Interviewer: The target is a bacterial thioredoxin-like fold domain-containing protein: MEPHEKATQDCLAIEDDGAALACLKKVIEQYSDSDSCRPKLVLLVQEGCMPCKEEAALHKDDIARGIVQKISVNSSEGFAIAKKNDIFRIPSLLLLDCHDNLIMPV

The starting binder is an antibody Fv: VH: QVQLVESGPGRVKPSQTLSLTCTVSGDLSPSIGPGLNWIRQPAGKELEWIGRINYSGVTLYNPSLKSRVTISVDRSKNEFSLTLNSVTAADTAVYFCGRQTRFYAFLYWGQGTLVTVSS VL: AIQMTQSPSTLSASVGDRVTITCRASQDRNKFNAWYQQKPGKAPKLLIYDATFLESGVPTRFSGSGSGTEFTLTISSLQPDDFASYYCQQAQRRITFGRGTKVEIK

Co-folded model of the target and the binder:
Amino acid sequence: MEPHEKATQDCLAIEDDGAALACLKKVIEQYSDSDSCRPKLVLLVQEGCMPCKEEAALHKDDIARGIVQKISVNSSEGFAIAKKNDIFRIPSLLLLDCHDNLIMPV
Amino acid sequence: QVQLVESGPGRVKPSQTLSLTCTVSGDLSPSIGPGLNWIRQPAGKELEWIGRINYSGVTLYNPSLKSRVTISVDRSKNEFSLTLNSVTAADTAVYFCGRQTRFYAFLYWGQGTLVTVSS
Amino acid sequence: AIQMTQSPSTLSASVGDRVTITCRASQDRNKFNAWYQQKPGKAPKLLIYDATFLESGVPTRFSGSGSGTEFTLTISSLQPDDFASYYCQQAQRRITFGRGTKVEIK
Repeated sequence: MEPHEKATQDCLAIEDDGAALACLKKVIEQYSDSDSCRPKLVLLVQEGCMPCKEEAALHKDDIARGIVQKISVNSSEGFAIAKKNDIFRIPSLLLLDCHDNLIMPV
Repeated sequence: QVQLVESGPGRVKPSQTLSLTCTVSGDLSPSIGPGLNWIRQPAGKELEWIGRINYSGVTLYNPSLKSRVTISVDRSKNEFSLTLNSVTAADTAVYFCGRQTRFYAFLYWGQGTLVTVSS
Repeated sequence: AIQMTQSPSTLSASVGDRVTITCRASQDRNKFNAWYQQKPGKAPKLLIYDATFLESGVPTRFSGSGSGTEFTLTISSLQPDDFASYYCQQAQRRITFGRGTKVEIK
């Protein structure tokens, strides 16, 4: 098991959702330079969506640092992620693998 | 459509290990939903979620069972396994496998298999 | 840990009655709510997903409402096929079921 996979698994075992998310953000930042297939946090948003703007504001610094990737479902990439993983609620914060498969909503 | 079938022994002795398999057939897109789950229900009692494994092999367990439970996948056979160690009479239940689809609801359930823990 | 309070535990009703079942969760963060019907010796059957959406093939007399921590399943006019046990579920990362409501013939 790769070190980042173990670290991700440990974060997901944390019962408190806020603590689990904080844990995941640290793992993503720690392994940002890894060449291996690693997980990512994606915030799916939609154009003209006020709840999306509110959610993005909560993650403003993490988006700026690349820890959270903000992706619009209006883009081809965002649409593909949403369709592939059966995502109907927007905004959604998602933990994806490197192939854009949903590991877990966060 | 997705079909789920549980299989395994119907009786397990106390202190031994319960092992079950869920075989999945039908539409098997690996990217659909957050994964396969094991759920159990003692006779006349509540549903209890045991744990989940997703297609990437990531597991999450009910904290009350975490020390005794292992869930695994054999992708070549589309089989998902449950192992529960050190069983007691309290583990007697109908065991279901269930697959979450949209909004993490269980649309697809197996018919369930009764496991009795007795000498 | 999320706790679910489902009420009532048992409900006696007649054909034609309006039946209401309530489910309360201990946490109000972006959790998905679902409702299931279960008859003896059978697996649960999905009725409602994401609090309000009726699953395909479920009769329109079933409806769901609520948000946050309180959710309601309503059967507008009880039919003979509706005498069963009903369970609410909350899910995102972890899965929690309510204790169930048995709807019995009066």

Where do they meet?

Designer: Along target residues Q9 to A20, K84 to L94, and D97 to P105. Binder residues carry H: or L: for heavy or light chain, target residues have no prefix, and numbering is sequential along each chain. Every structure and binding outcome here is predicted, not measured. Each variant builds on the working design, the best so far, and only improvements carry forward.

Interviewer: H:V58 rests against I103, while H:R102 salt-bridges D86 and contacts F88. Any binding penalty from H:V58->A/H:R102->K?

Designer: Yes, a predicted penalty. No reliable pose emerges, so contacts cannot explain it or single out either replacement.

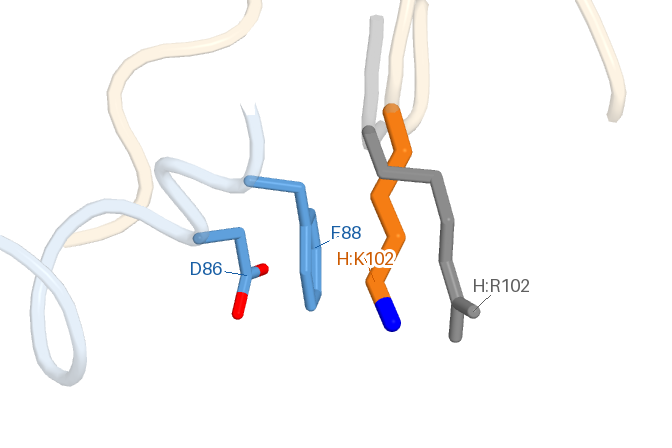
H:R102->K near D86 and F88, with the old side chain gray, the new one orange and target residues blue. Throughout, dashed lines are the polar contacts of just the one model drawn; the text follows the consensus of the predictions, so the two can differ.

Interviewer: H:L60 grazes L12, A13 and M104. How does H:L60->V fare?

Designer: It fares better in the prediction and is kept. Valine only brushes I103; its compact shape may fit more easily, but the contacts explain little.

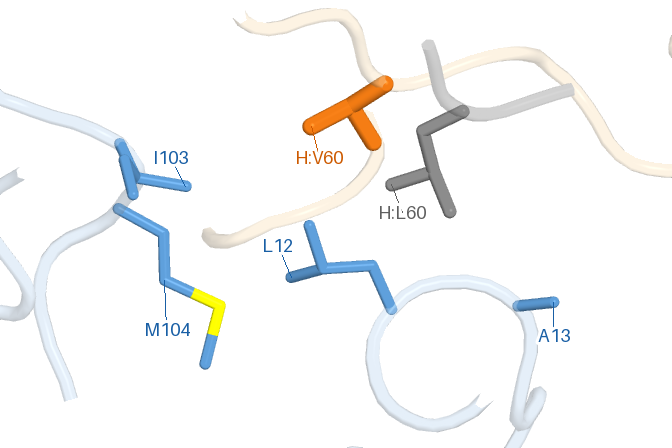
H:L60->V with L12, A13, I103 and M104.

Interviewer: L:F53 has no stable contact. How should L:F53->R rank?

Designer: Level with the working design in predicted binding, so it is dropped. Arginine skims R89, apparently too lightly to matter.

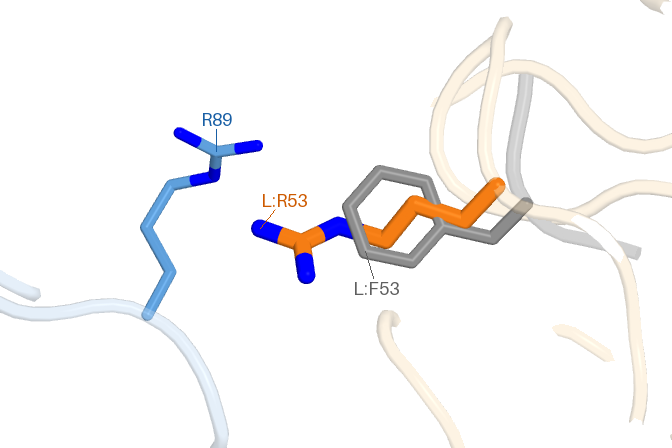
L:F53->R beside R89.

Interviewer: L:Q92 lightly touches D17, P105 and V106. Does L:Q92->N damage the interface?

Designer: No, binding is expected to hold. The shorter amide hydrogen-bonds to D17, perhaps merely replacing bonds to water. Glutamine stays.

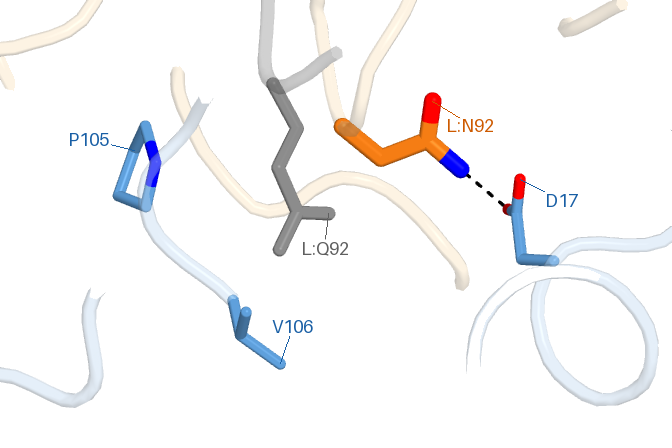
L:Q92->N with D17, P105 and V106.

Interviewer: H:S56 hydrogen-bonds to D97 and N101, and H:T101 grazes D86. Is H:S56->L/H:T101->G worth it?

Designer: Probably not; binding is predicted to fall sharply. The pose shifts, glycine makes no lasting contact, and H:N54 loses its bonds to D97 and L102. Leucine cannot replace serine's hydrogen bonding, a plausible cause, though the replacements come together.

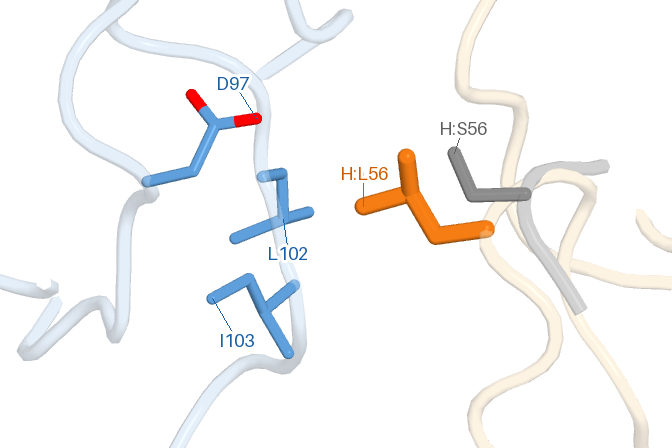
H:S56->L near D97, L102 and I103, with the old binder laid onto the new pose.

Interviewer: H:F103 lies against I87, F88 and P105, and H:T101 still grazes D86. Which way does binding move with H:T101->G/H:F103->M?

Designer: Upward, as modelled, and both are kept. Methionine nestles against I87, F88 and R89, and its backbone hydrogen-bonds to that of D86. A flexible side chain and a nearby glycine may together let this loop settle closer.

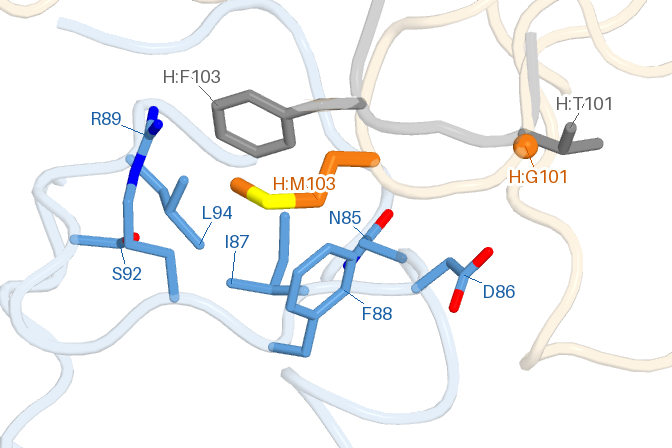
H:T101->G/H:F103->M with D86, I87, F88 and R89.

Interviewer: Back to H:V58, which sits on I103. Does H:V58->S carry a penalty?

Designer: Yes, a large computed one. Serine makes no stable contact, and neighboring bonds from H:N54 to L102 and the H:T59 backbone to Q9 disappear. Valine's nonpolar contact probably steadies this whole stretch.

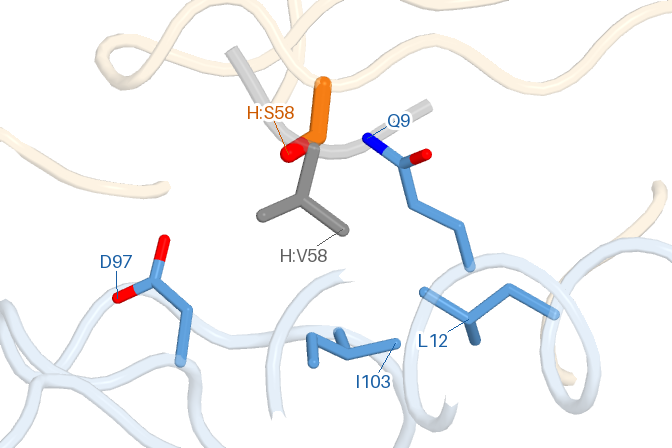
H:V58->S with Q9, L12, D97 and I103.

Interviewer: H:P34 skims K84 and N85, while H:Y104 covers I87, L102 and P105. How does H:P34->K/H:Y104->G fare?

Designer: Far worse, by prediction. Lysine reaches D86, but glycine loses touch with the target, and H:M103 loses its backbone bond. Uncovering that hydrophobic patch may be the cost, though removing proline could contribute.

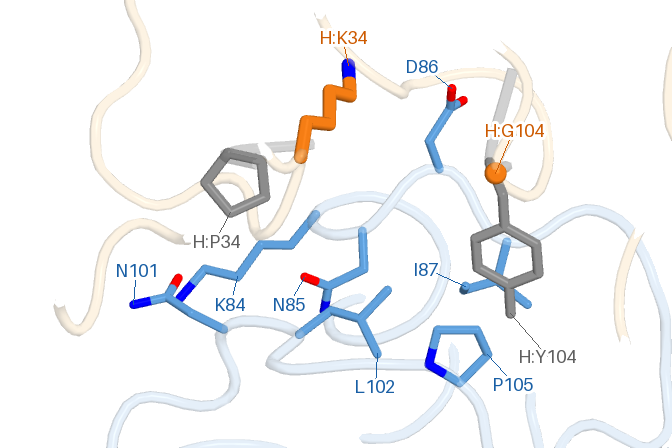
H:P34->K/H:Y104->G with K84, N85, D86, I87, L102 and P105.

Interviewer: H:S56 bonds to D97 and N101, and L:D50 salt-bridges R89. Where does H:S56->L/L:D50->I rank?

Designer: Far below the working design in predicted binding. There is no trustworthy pose to inspect, but each replacement presumably deprives polar target residues of a partner.

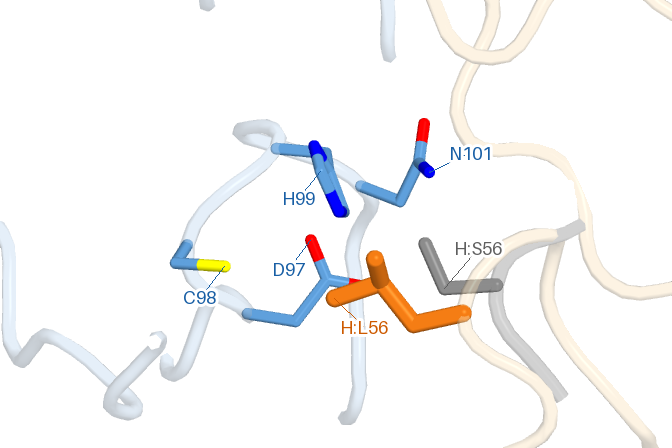
H:S56->L near D97, H99 and N101, with the variant laid onto the earlier design's pose.

Interviewer: Take that serine alone, with its bonds to D97 and N101. Does H:S56->A damage the interface?

Designer: Yes, binding is expected to suffer badly. Alanine just brushes D97, and H:N54 loses its bond to L102. Since small alanine falls short as the leucine variants do, the missing hydroxyl is a likelier explanation than crowding.

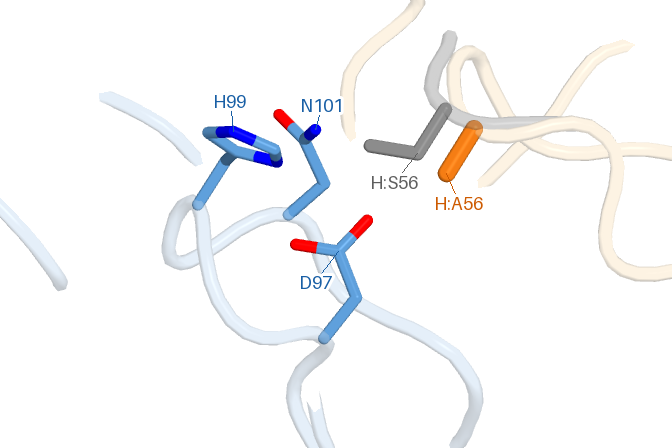
H:S56->A with D97, H99 and N101.

Interviewer: The framework residue L:Y49 leans on F88. Is L:Y49->S worthwhile?

Designer: Probably not; predicted binding drops. Serine falls short of F88, and the H:M103 backbone bond to D86 goes too. The tyrosine ring likely helps seat this target loop.

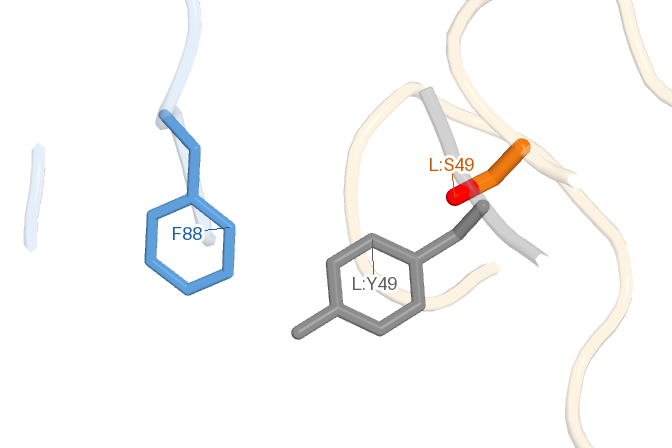
L:Y49->S beside F88.

Interviewer: H:Y55 grazes N101, and L:F32 grazes R89. In which direction does H:Y55->P/L:F32->D take binding?

Designer: Upward in the prediction, so both join the working design. Proline fits against N101 and L:K31 now meets R89, although H:T59 loses its bonds to Q9. Aspartate only skims R89. Its negative charge may suit that arginine, and proline may stiffen its own loop, but neither effect is isolated.

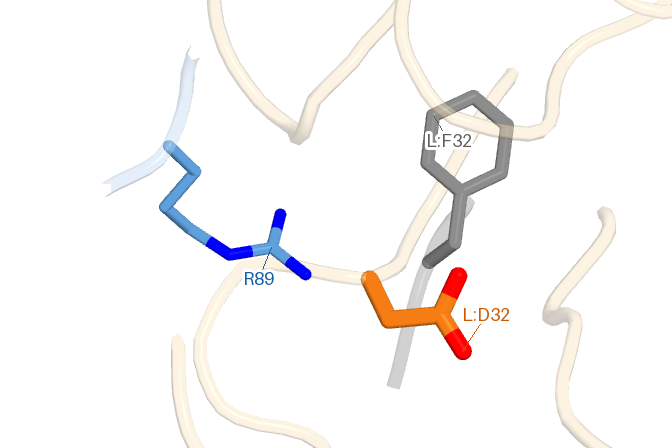
L:F32->D beside R89.

Interviewer: H:M103 engages D86 through R89, and L:F53 now rests on F88. Any penalty from H:M103->F/L:F53->R?

Designer: Yes, a heavy predicted penalty. Phenylalanine keeps F88 and R89 but gives up I87 and the D86 backbone bond, while arginine finds no steady partner. The earlier neutral result for L:F53->R comes from a design without that F88 contact to lose, so either replacement could matter.

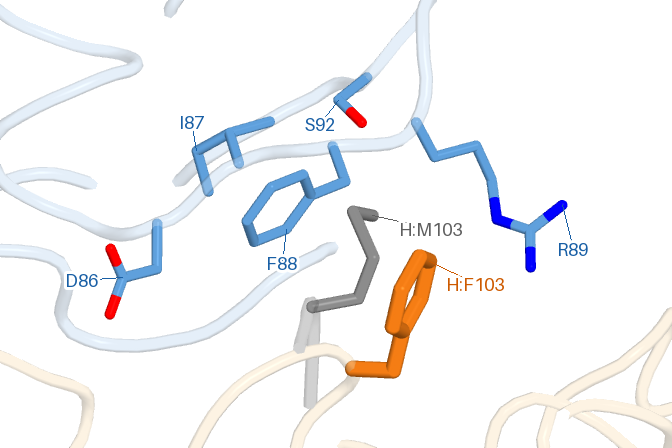
H:M103->F with D86, I87, F88 and R89.

Interviewer: H:N54 hydrogen-bonds to D97 and the L102 backbone; L:Q92 brushes D17 and M104 through V106. How does H:N54->Y/L:Q92->M fare?

Designer: Much worse, as computed. Tyrosine engages I103 and M104 instead, H:S56 loses its bond to D97, and methionine makes only glancing contact. The new packing probably cannot repay the disrupted polar network.

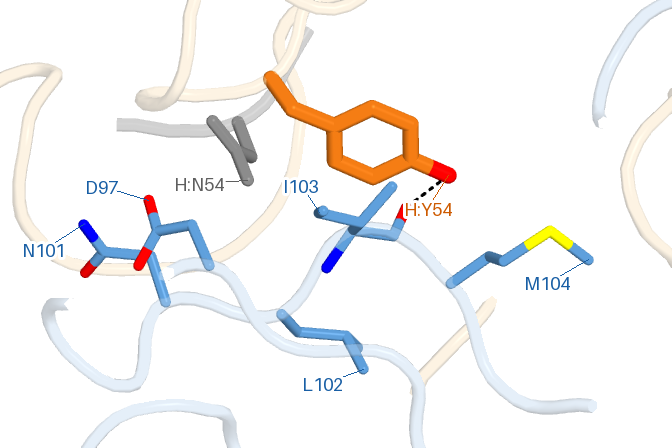
H:N54->Y with D97, N101, L102, I103 and M104.

Interviewer: H:G33 has no lasting contact, while L:D50 touches F88 and salt-bridges R89. How should H:G33->D/L:D50->N rank?

Designer: Below the working design in modelled binding. H:D33 grazes K84; asparagine keeps F88 and hydrogen-bonds to R89. Losing the charge at L:50 may be the cost, even though L:D32 picks up a salt bridge to R89, but replacing glycine could also hurt.

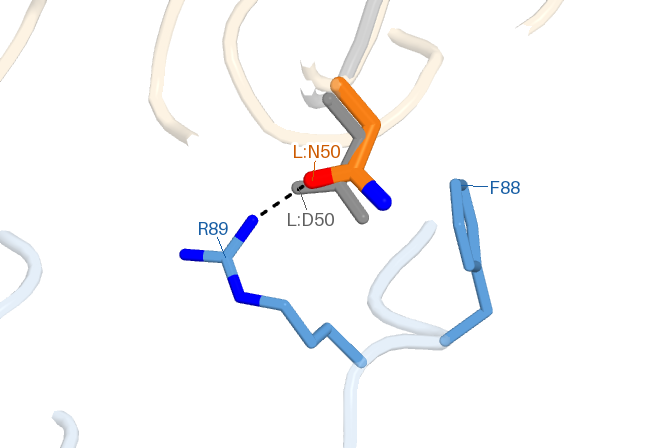
L:D50->N with F88 and R89.

Interviewer: H:N54 bonds to D97 and L102, and H:M103 holds D86 through R89. Does H:N54->L/H:M103->L harm the interface?

Designer: Yes, predicted binding suffers greatly. The pose moves, with H:L54 on I103 and H:L103 on L102 and P105, and H:S56 loses its hydrogen bonds. Leucine probably supplies neither asparagine's polarity nor methionine's unbranched reach, though their shares are unknown.

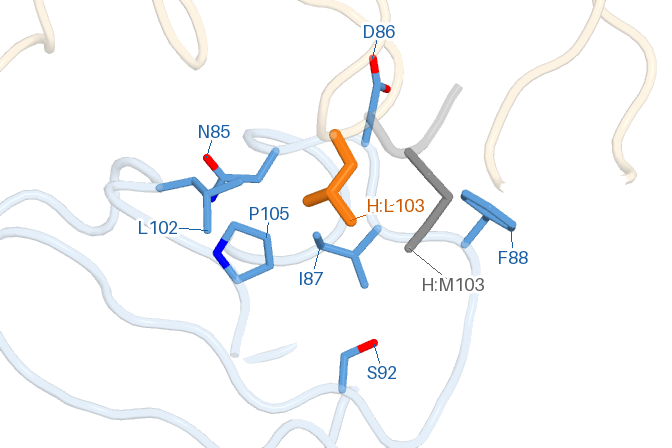
H:M103->L with D86, I87, F88, L102 and P105.

Interviewer: H:G35 has no stable contact, while L:R94 salt-bridges D17 and bonds to the E15 backbone. Is H:G35->N/L:R94->F worth it?

Designer: Probably, yes. A gain is predicted, and both are kept. Asparagine hydrogen-bonds to the L102 backbone, phenylalanine lies against E15, H:T59 regains Q9, and H:V60 meets L12. Together these apparently outweigh the lost salt bridge, though neither replacement earns sole credit.

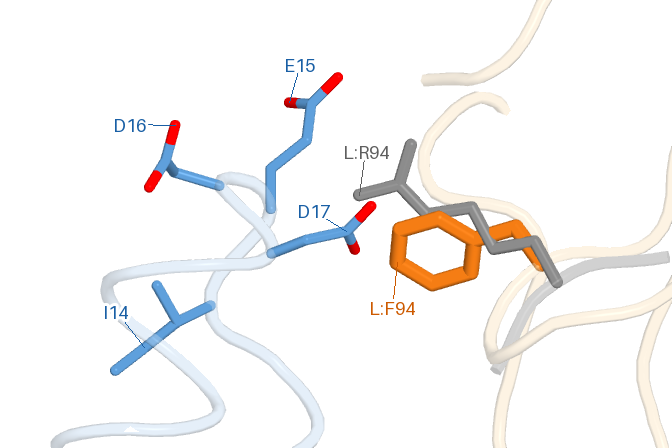
L:R94->F with I14, E15, D16 and D17.

Interviewer: Which design comes out best overall?

Designer: The one carrying H:G35->N/H:Y55->P/H:L60->V/H:T101->G/H:F103->M/L:F32->D/L:R94->F. Its interface is modelled with confidence, and it is predicted to bind far better than the start: VH: QVQLVESGPGRVKPSQTLSLTCTVSGDLSPSIGPNLNWIRQPAGKELEWIGRINPSGVTVYNPSLKSRVTISVDRSKNEFSLTLNSVTAADTAVYFCGRQGRMYAFLYWGQGTLVTVSS VL: AIQMTQSPSTLSASVGDRVTITCRASQDRNKDNAWYQQKPGKAPKLLIYDATFLESGVPTRFSGSGSGTEFTLTISSLQPDDFASYYCQQAQRFITFGRGTKVEIK

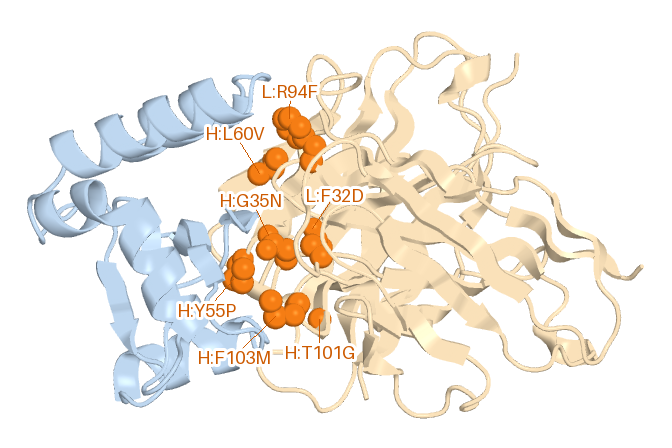
The whole final complex, with the target pale blue, the binder pale orange and side chains that differ from the start as orange spheres.

Interviewer: So what does this target want from a binder?

Designer: The predictions favor small hydrogen-bonding side chains, H:N54 and H:S56, facing D97, N101 and the L102 backbone, beside nonpolar H:V58 on I103. They favor aromatic cover from L:Y49 on F88 and H:Y104 on I87, L102 and P105, flexible H:M103 along D86 to R89, and acidic L:D50 against R89. Compact valine is preferred to leucine at H:60, and L:R93, never varied, holds the L12 to D17 stretch.

The evidence is cleanest for H:S56, H:V58, H:V60 and L:Y49, whose positions are changed alone; the other preferences rest on paired replacements. The predictions argue against putting hydrophobic residues into the D97 network, shrinking the side chains that cover I103, F88 and P105, or neutralizing L:D50.